Biochemist: The target is an HxlR family transcriptional regulator from Pseudomonadota, possibly a single domain, paired with a 63-residue minibinder.

Target: MTKNNTYKLTVCPMTYVLEILGDKWSFLIIRDMLFKGCCRYKQFIDSDEGVATNILADRLKKLTKHGLITQCKDPENGRQKLYHLTEKGLDLIPSILQLVKWSGHYDCNTVLSEKIMHYLNERFDEAVEIVRNEYLNNRHQPDQT

Starting binder: SREEIREAMRRIEAADRPDRETFRLLLFVLFSGPAALDPEAMRRYRPEAARRRVAEILGIPLQ

Predicted complex (target, then binder):
């Protein structure tokens, strides 16, 4: 039925979400950018979950195509690229944190502490700001000068 | 392991820091996973400020 694992867009807004994020690796790439500071291909391939090179390359291309990440030349490192979240990508932070909160409520083996859950439940907008600012403050700057 | 991550987070929470800073460090450990407890693994990917602070609180040498 489906030719190349591509979801057809319908009137249901979830199909837009599935087209972009409907696989395991797209969310993990965004996680690694937000929380691990990953911005180079080599950093993503070394993930704990073990992504294959062809899958990683395809998913980085897909996220770039849909405007969630952008790329530029890595200064002084040959022909490597630096990947950065766009504003559209950063706008996913509240959705990601809501999913984390949801998992902490239902996963009986969760490592989420009461303090994290309290922050997500009672200070959610501040939690979003912290994640966004941590990414922006730690983002590797391209050497443009 | 999960228990090592829980213990690390307990120690960060006990460090008597502003709630905002504590939350930031907890998220760093949570999403870095076991690598947050190993300075060699973290050297390649992690924001340096959070890495140094977590290592300081947990008593992990940054050689």
């Amino acid at each position: 039925m489906t030719k190349n694992n591509t979801y057809k867009l319908t009137v249901c807004p979830m199909t837009y979400v599935l087209e972009i994020l409907g696989d395991k690796w797209s969310f993990l790439i965004i996680r690694d950018m937000l929380f691990k500071g990953c911005c180079r291909y080599k950093q993503f391939i070394d993930s704990d979950e073990g992504v294959a090179t062809n899958i990683l390359a395809d998913r980085l291309k897909k996220l770039t195509k849909h405007g969630l990440i952008t790329q530029c030349k890595d200064p002084e490192n040959g022909r490597q690229k630096l990947y950065h979240l766009t504003e559209k990508g950063l706008d996913l932070i509240p959705s990601i944190l809501q999913l984390v909160k949801w998992s902490g409520h239902y996963d009986c083996n969760t490592v989420l502490s009461e303090k994290i859950m309290h922050y997500l439940n009672e200070r959610f907008d501040e939690a979003v700001e912290i994640v966004r600012n941590e990414y922006l403050n730690n983002r590797h700057q391209p050497d443009q000068t | 392991s999960r228990e090592e991550i829980r213990e690390a987070m307990r120690r960060i929470e006990a460090a008597d820091r502003p709630d905002r800073e504590t939350f930031r460090l907890l998220l760093f450990v949570l999403f870095s996973g076991p690598a947050a407890l190993d300075p060699e693994a973290m050297r390649r990917y992690r924001p340096e400020a959070a890495r140094r602070r977590v290592a300081e609180i947990l008593g992990i040498p940054l050689q």

Where is the site?

Structural biologist: It spans the target's Asp107–Ser113 loop, the helical stretches from Lys115 to Asn138, and a patch around Phe35. All structures and binding outcomes here are computed, not measured.

Biochemist: The first candidate carries binder mutations I5L and R20I. Ile5 touches target Val111; Arg20 pairs with Glu126 and lies against Ile130. How does affinity compare?

Structural biologist: Predicted affinity is lower. Ile20 keeps Ile130 but cannot form the salt bridge, and Leu5 slips off Val111. Either loss could matter, and the starting binder remains the working design.

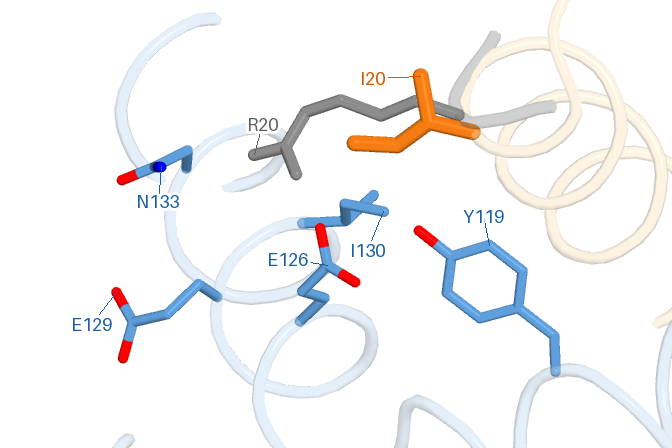
R20I near target Glu126 and Ile130, with old side chains gray, new ones orange and target residues blue. Each close-up shows one of several predicted models, with close polar atoms joined by dashes; a bond that most other predictions lack is treated as absent in the text.

Biochemist: What do L30V and R46G do to complex formation? Leu30 meets target Leu112, and loop residue Arg46 grazes Lys36.

Structural biologist: It is predicted to be favored, so both are kept. Val30 reaches Val111 as well as Leu112, and Gly46 makes a backbone-to-backbone hydrogen bond with Lys36. Glycine's flexibility may allow that approach, though neither mutation is isolated.

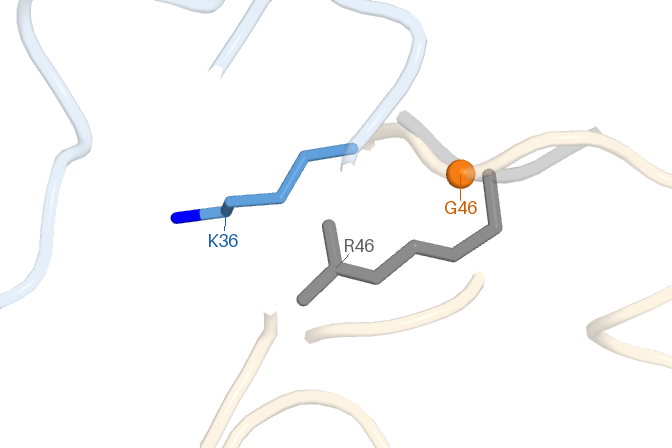
R46G beside target Lys36.

Biochemist: Does V30L with F31I hold on more tightly? Val30 touches that hydrophobic pair, and Phe31 rests against target Arg31, Phe35 and Val100.

Structural biologist: Seemingly not: it fares far worse, with no reliable binding arrangement predicted. The starting binder tolerates Leu30, so losing the aromatic ring is the likelier cause.

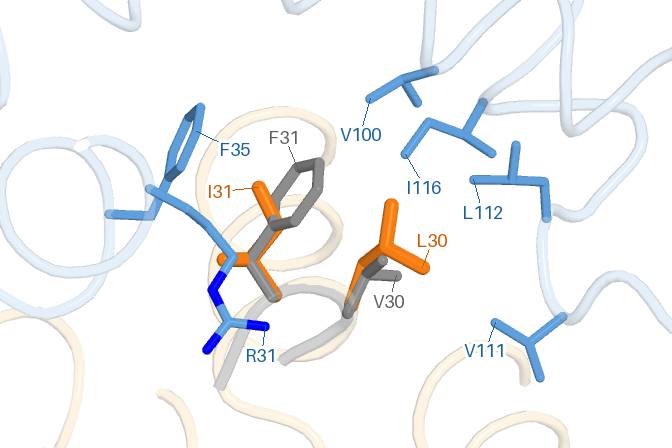
F31I and V30L near target Arg31, Phe35, Val100 and Leu112.

Biochemist: Imagine L26A, S32L and A49S. Leu26 contacts target Lys115 and Ile116, Ser32 skims Phe35, Lys36 and Asp48, and Ala49 has no regular partner. How does affinity compare?

Structural biologist: Predicted affinity is higher, making this the working design. Ala26 retains Ile116, Leu32 settles against Lys36, and Ser49 brushes Glu134 and Asn138. Binder Glu13 gains a backbone hydrogen bond with Lys115, while Asp19 loses its salt bridge there. A smaller residue 26 may let the helices reseat, but the credit is shared.

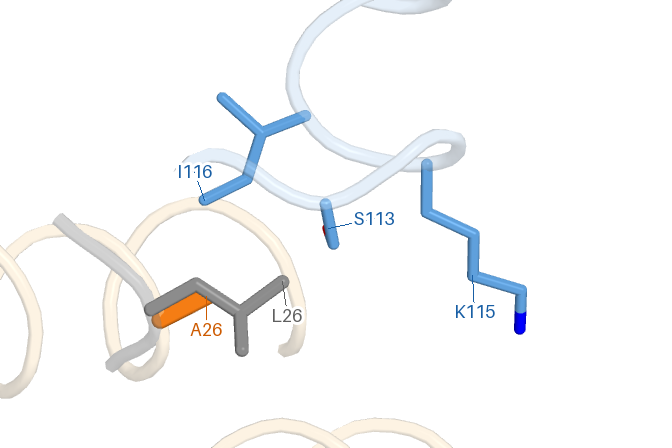
L26A beside target Ser113, Lys115 and Ile116.

Biochemist: Predict complex formation with E13R, F23L and A50P. Glu13 hydrogen-bonds to target Ser113 and Lys115; Phe23 nestles among Ile116, Tyr119, Leu120, Ala127 and Ile130; Ala50 grazes Glu134.

Structural biologist: It is predicted to be strongly disfavored, with no dependable placement. Leucine may underfill the pocket, arginine may repel Lys115, and proline may disturb the fourth helix.

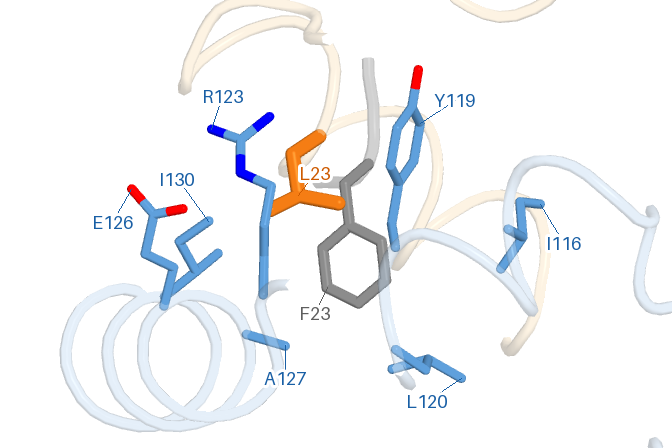
F23L amid target Ile116, Tyr119, Leu120, Ala127 and Ile130.

Biochemist: Ser49 sits lightly by target Glu134 and Asn138. Does S49K tighten the grip?

Structural biologist: Seemingly not; the modelled grip loosens. Lys49 finds no lasting partner despite the nearby glutamate. The contacts offer little further explanation.

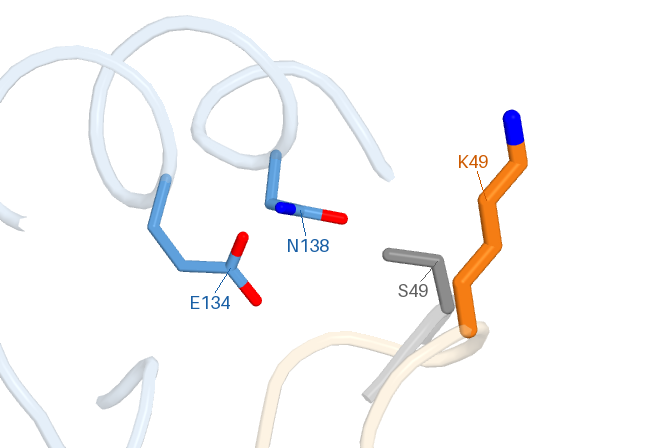
S49K near target Glu134 and Asn138.

Biochemist: Suppose the only difference is M9I, where the first helix meets target Ile116. What happens to affinity?

Structural biologist: Predicted affinity rises, and Ile9 joins the working design. It touches the same Ile116, so a stiffer, branched side chain perhaps just fits better.

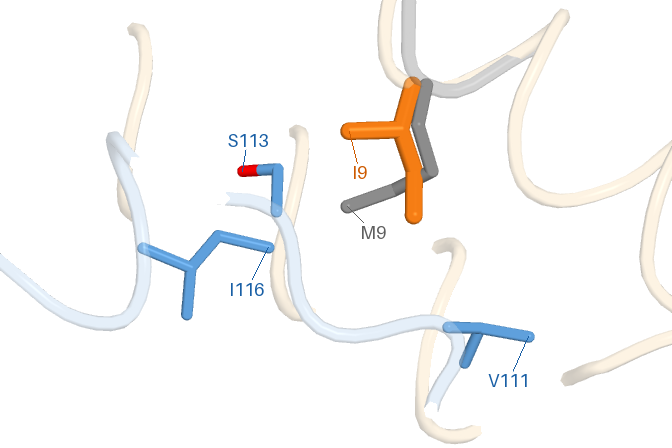
M9I near target Val111, Ser113 and Ile116.

Biochemist: How do A41L and R44E affect complex formation? In the third helix, Ala41 makes no sustained contact and Arg44 just reaches target Gln43.

Structural biologist: It is predicted to be essentially unaffected, so neither is kept. Glu44 has a backbone hydrogen bond with Gln43, and Leu41 stays unengaged. Both seem peripheral.

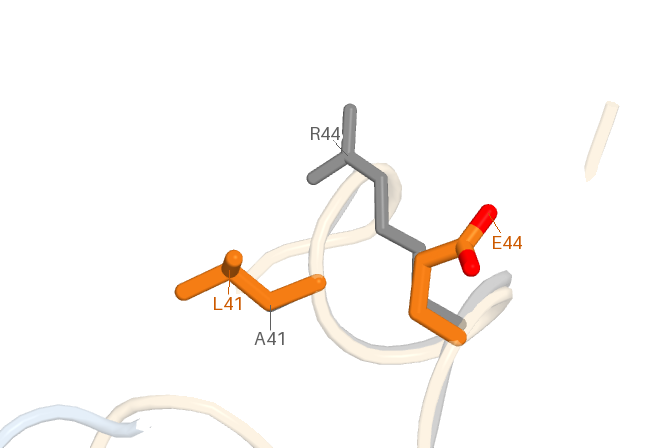
R44E and A41L, with no target residue close enough to draw.

Biochemist: Ile5 leans on target Val111. Does I5V hold more tightly?

Structural biologist: Apparently not; the predicted grip is similar, and Ile5 stays. Valine still reaches Val111, which may suffice, although the binder's Arg2 loses its salt bridge to Asp107 and Ile9 leaves Ile116.

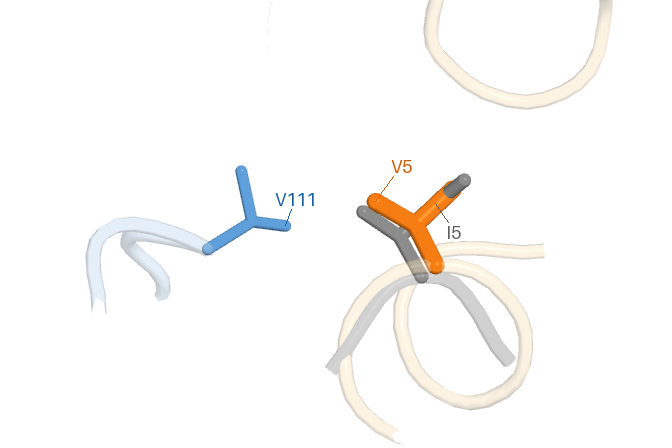
I5V beside target Val111.

Biochemist: Consider R2Y with A26M. Arg2 pairs with target Asp107, hydrogen-bonds to Asn109's backbone and touches Val111; Ala26 meets Ile116. How does affinity compare?

Structural biologist: It is expected to be lower. Tyr2 keeps the packing without the polar bonds. Met26 adds Lys115, but binder Arg6 and Glu13 each lose a hydrogen bond. Lost charge or added bulk could be responsible.

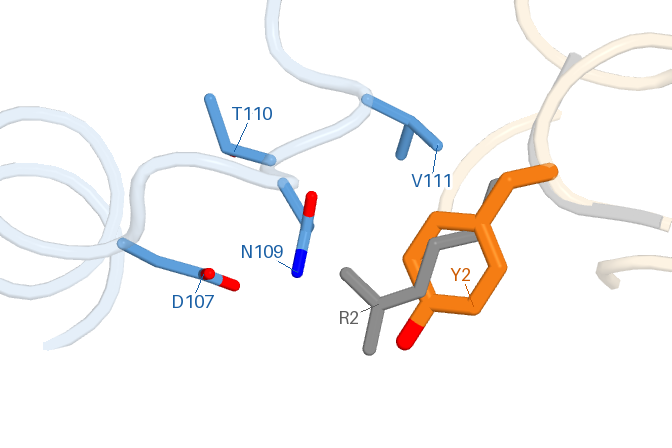
R2Y near target Asp107, Asn109 and Val111.

Biochemist: Loop residue Arg17 has no consistent target partner. What does R17I do to complex formation?

Structural biologist: Predictions leave it about unchanged, and Arg17 stays. Ile17 is equally unengaged, which probably explains it, though binder Arg2 and Glu13 each shed a polar contact.

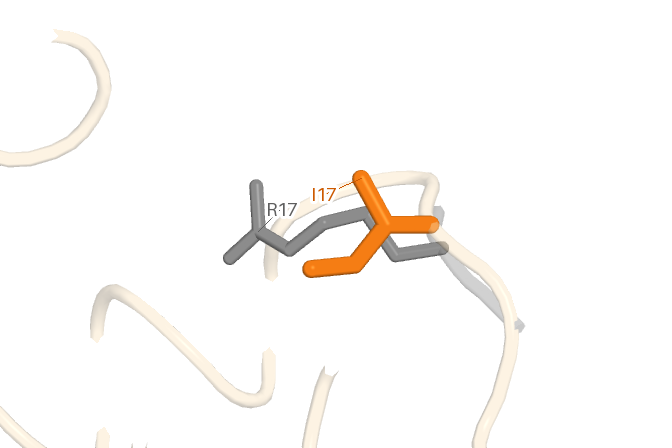
R17I, with no target residue close enough to draw.

Biochemist: Do I9Q, G46R and E48N tighten the hold? Ile9 touches target Ile116, while Gly46 and Glu48 make backbone hydrogen bonds with Lys36 and Asn138, respectively.

Structural biologist: Seemingly not; the predicted hold weakens. Gln9 bonds to the Val111 and Ser113 backbones, Arg46 turns to Asn138 and His140, and Asn48 merely rests against Asn138. These new contacts apparently cannot replace the old ones.

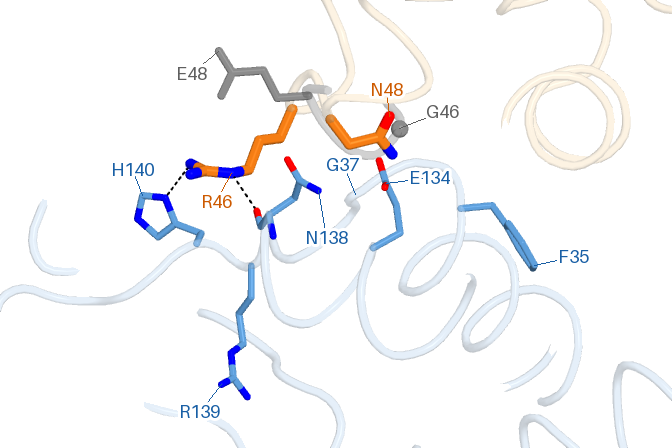
G46R and E48N near target Gly37, Asn138 and His140, with the old binder overlaid on the new pose.

Biochemist: Imagine E13V with R20E. Glu13 bonds to target Ser113 and Lys115, and Arg20 now just lies along Ile130. How does affinity compare?

Structural biologist: Computed affinity is lower. Val13 keeps the Lys115 contacts but loses the Ser113 bond. Glu20 still touches Ile130, yet brings negative charge toward target Glu126. Either could hurt.

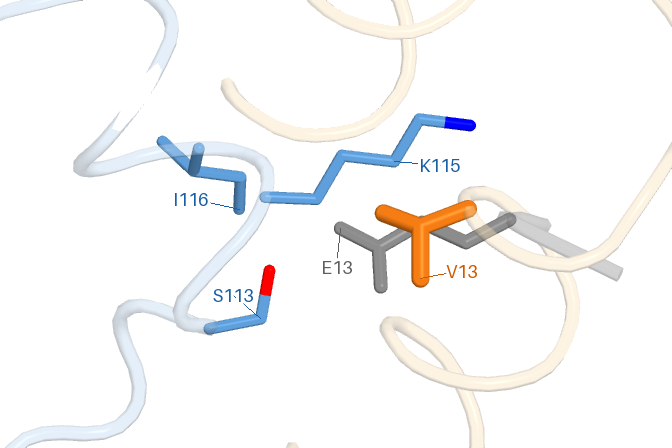
E13V beside target Ser113, Lys115 and Ile116.

Biochemist: Predict complex formation with D19E, R20Q and F23E. Asp19 pairs with target Arg123, Arg20 meets Ile130, and Phe23 fills its hydrophobic pocket.

Structural biologist: The prediction strongly disfavors it. Glu19 disengages, Gln20 hydrogen-bonds to Glu126, and Glu23 pairs with Arg123, retaining only Tyr119 from the pocket. Emptying that pocket is plausibly the main cost.

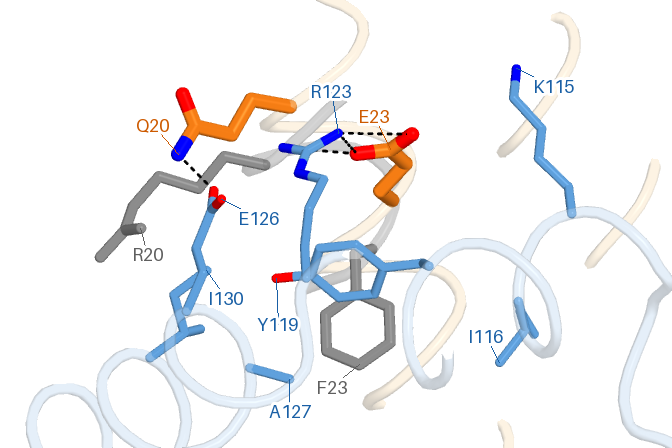
F23E and R20Q near target Tyr119, Arg123, Glu126 and Ile130.

Biochemist: Does R6Q with A26V grip harder? Arg6 bonds to the target backbone at Asn109 and Thr110 and touches Val111; Ala26 meets Ile116.

Structural biologist: Seemingly not; the modelled grip slackens. Gln6 keeps only Val111, perhaps being too short for the backbone bonds. Val26 still meets Ile116, but binder Ile9 no longer does, so crowding may contribute.

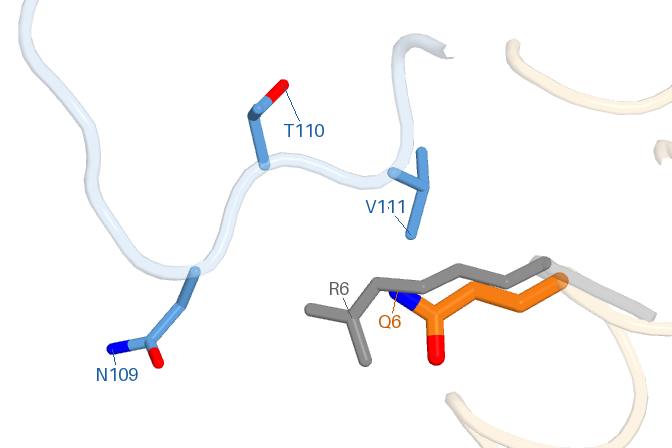
R6Q near target Asn109, Thr110 and Val111.

Biochemist: Take A41L alone, where alanine has no regular target contact. How does affinity compare?

Structural biologist: Predicted affinity is comparable, and Ala41 stays. Leucine also finds no partner, presumably lying outside the interface.

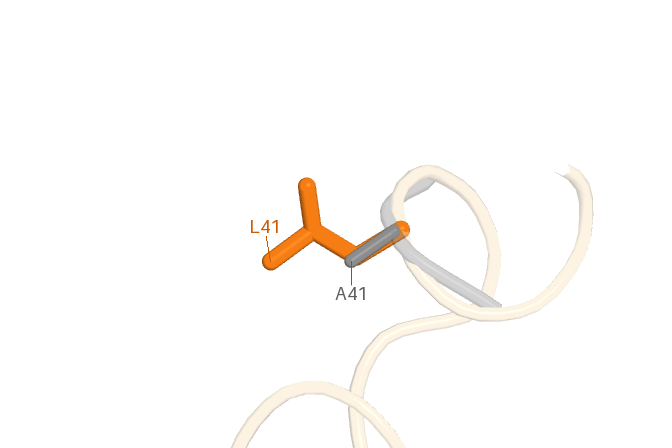
A41L, with no target residue close enough to draw.

Biochemist: What about complex formation with R2A, R24M and Y45L? Arg2 holds the target's Asp107 loop, Arg24 pairs with Glu134 beside Ile130, and Tyr45 contacts Cys38 and Gln43.

Structural biologist: It is predicted to be disfavored. Ala2 only grazes Val111, Met24 keeps its packing without the salt bridge, and Leu45 just brushes Lys36. The losses probably add up.

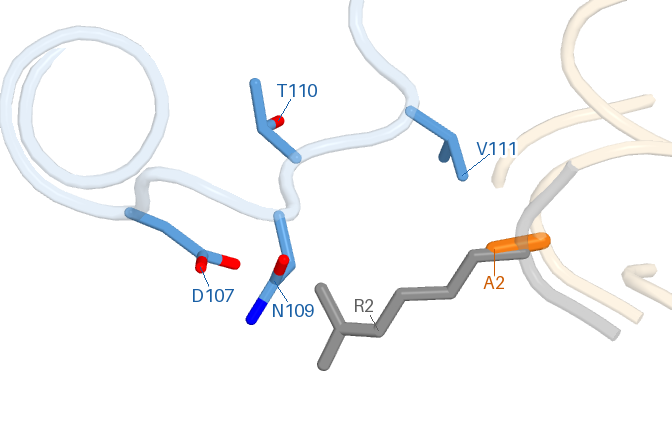
R2A near target Asp107, Asn109 and Val111.

Biochemist: Which design comes out best overall?

Structural biologist: The one carrying M9I, L26A, L30V, S32L, R46G and A49S. It is predicted to bind far better than the start, with a confidently modelled interface.

Final binder: SREEIREAIRRIEAADRPDRETFRLALFVVFLGPAALDPEAMRRYGPESARRRVAEILGIPLQ

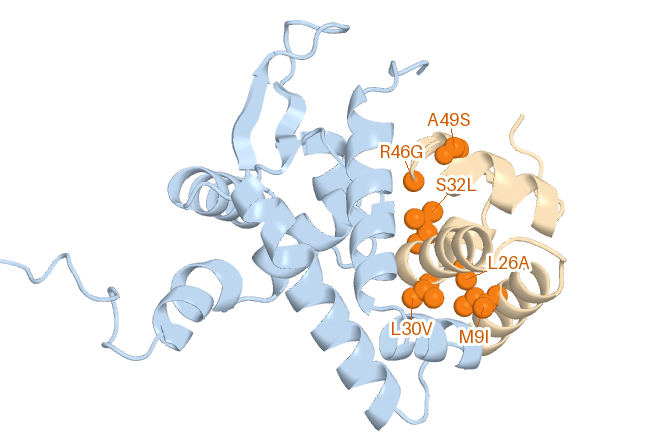
The final complex, with the target pale blue, the binder pale orange and side chains that differ from the start as orange spheres.

Biochemist: So what does this target want from a binder?

Structural biologist: The predictions favor aromatic anchors on the second helix: Phe23 in the target's Ile116–Ile130 pocket, and Phe31 against Phe35 and Val100. Around the target's Val111, Leu112 and Ile116, they favor compact hydrophobic residues: Ile9, Ala26, Val30, and isoleucine or valine at binder position 5.

At the rim, they favor binder Arg2 and Arg6 along the Asp107 loop, Glu13 by Ser113, Asp19 by Arg123, and Arg20 and Arg24 near the acidic Glu126 and Glu134. Leu32 and Gly46 suit target Lys36. Most of these preferences come from combined mutations, so they are inferences.

Binder positions 17, 41 and 44 appear tolerant. The predictions argue against lysine at 49, enlarging residue 26, trading away the rim's polar bonds and, above all, replacing either anchoring phenylalanine.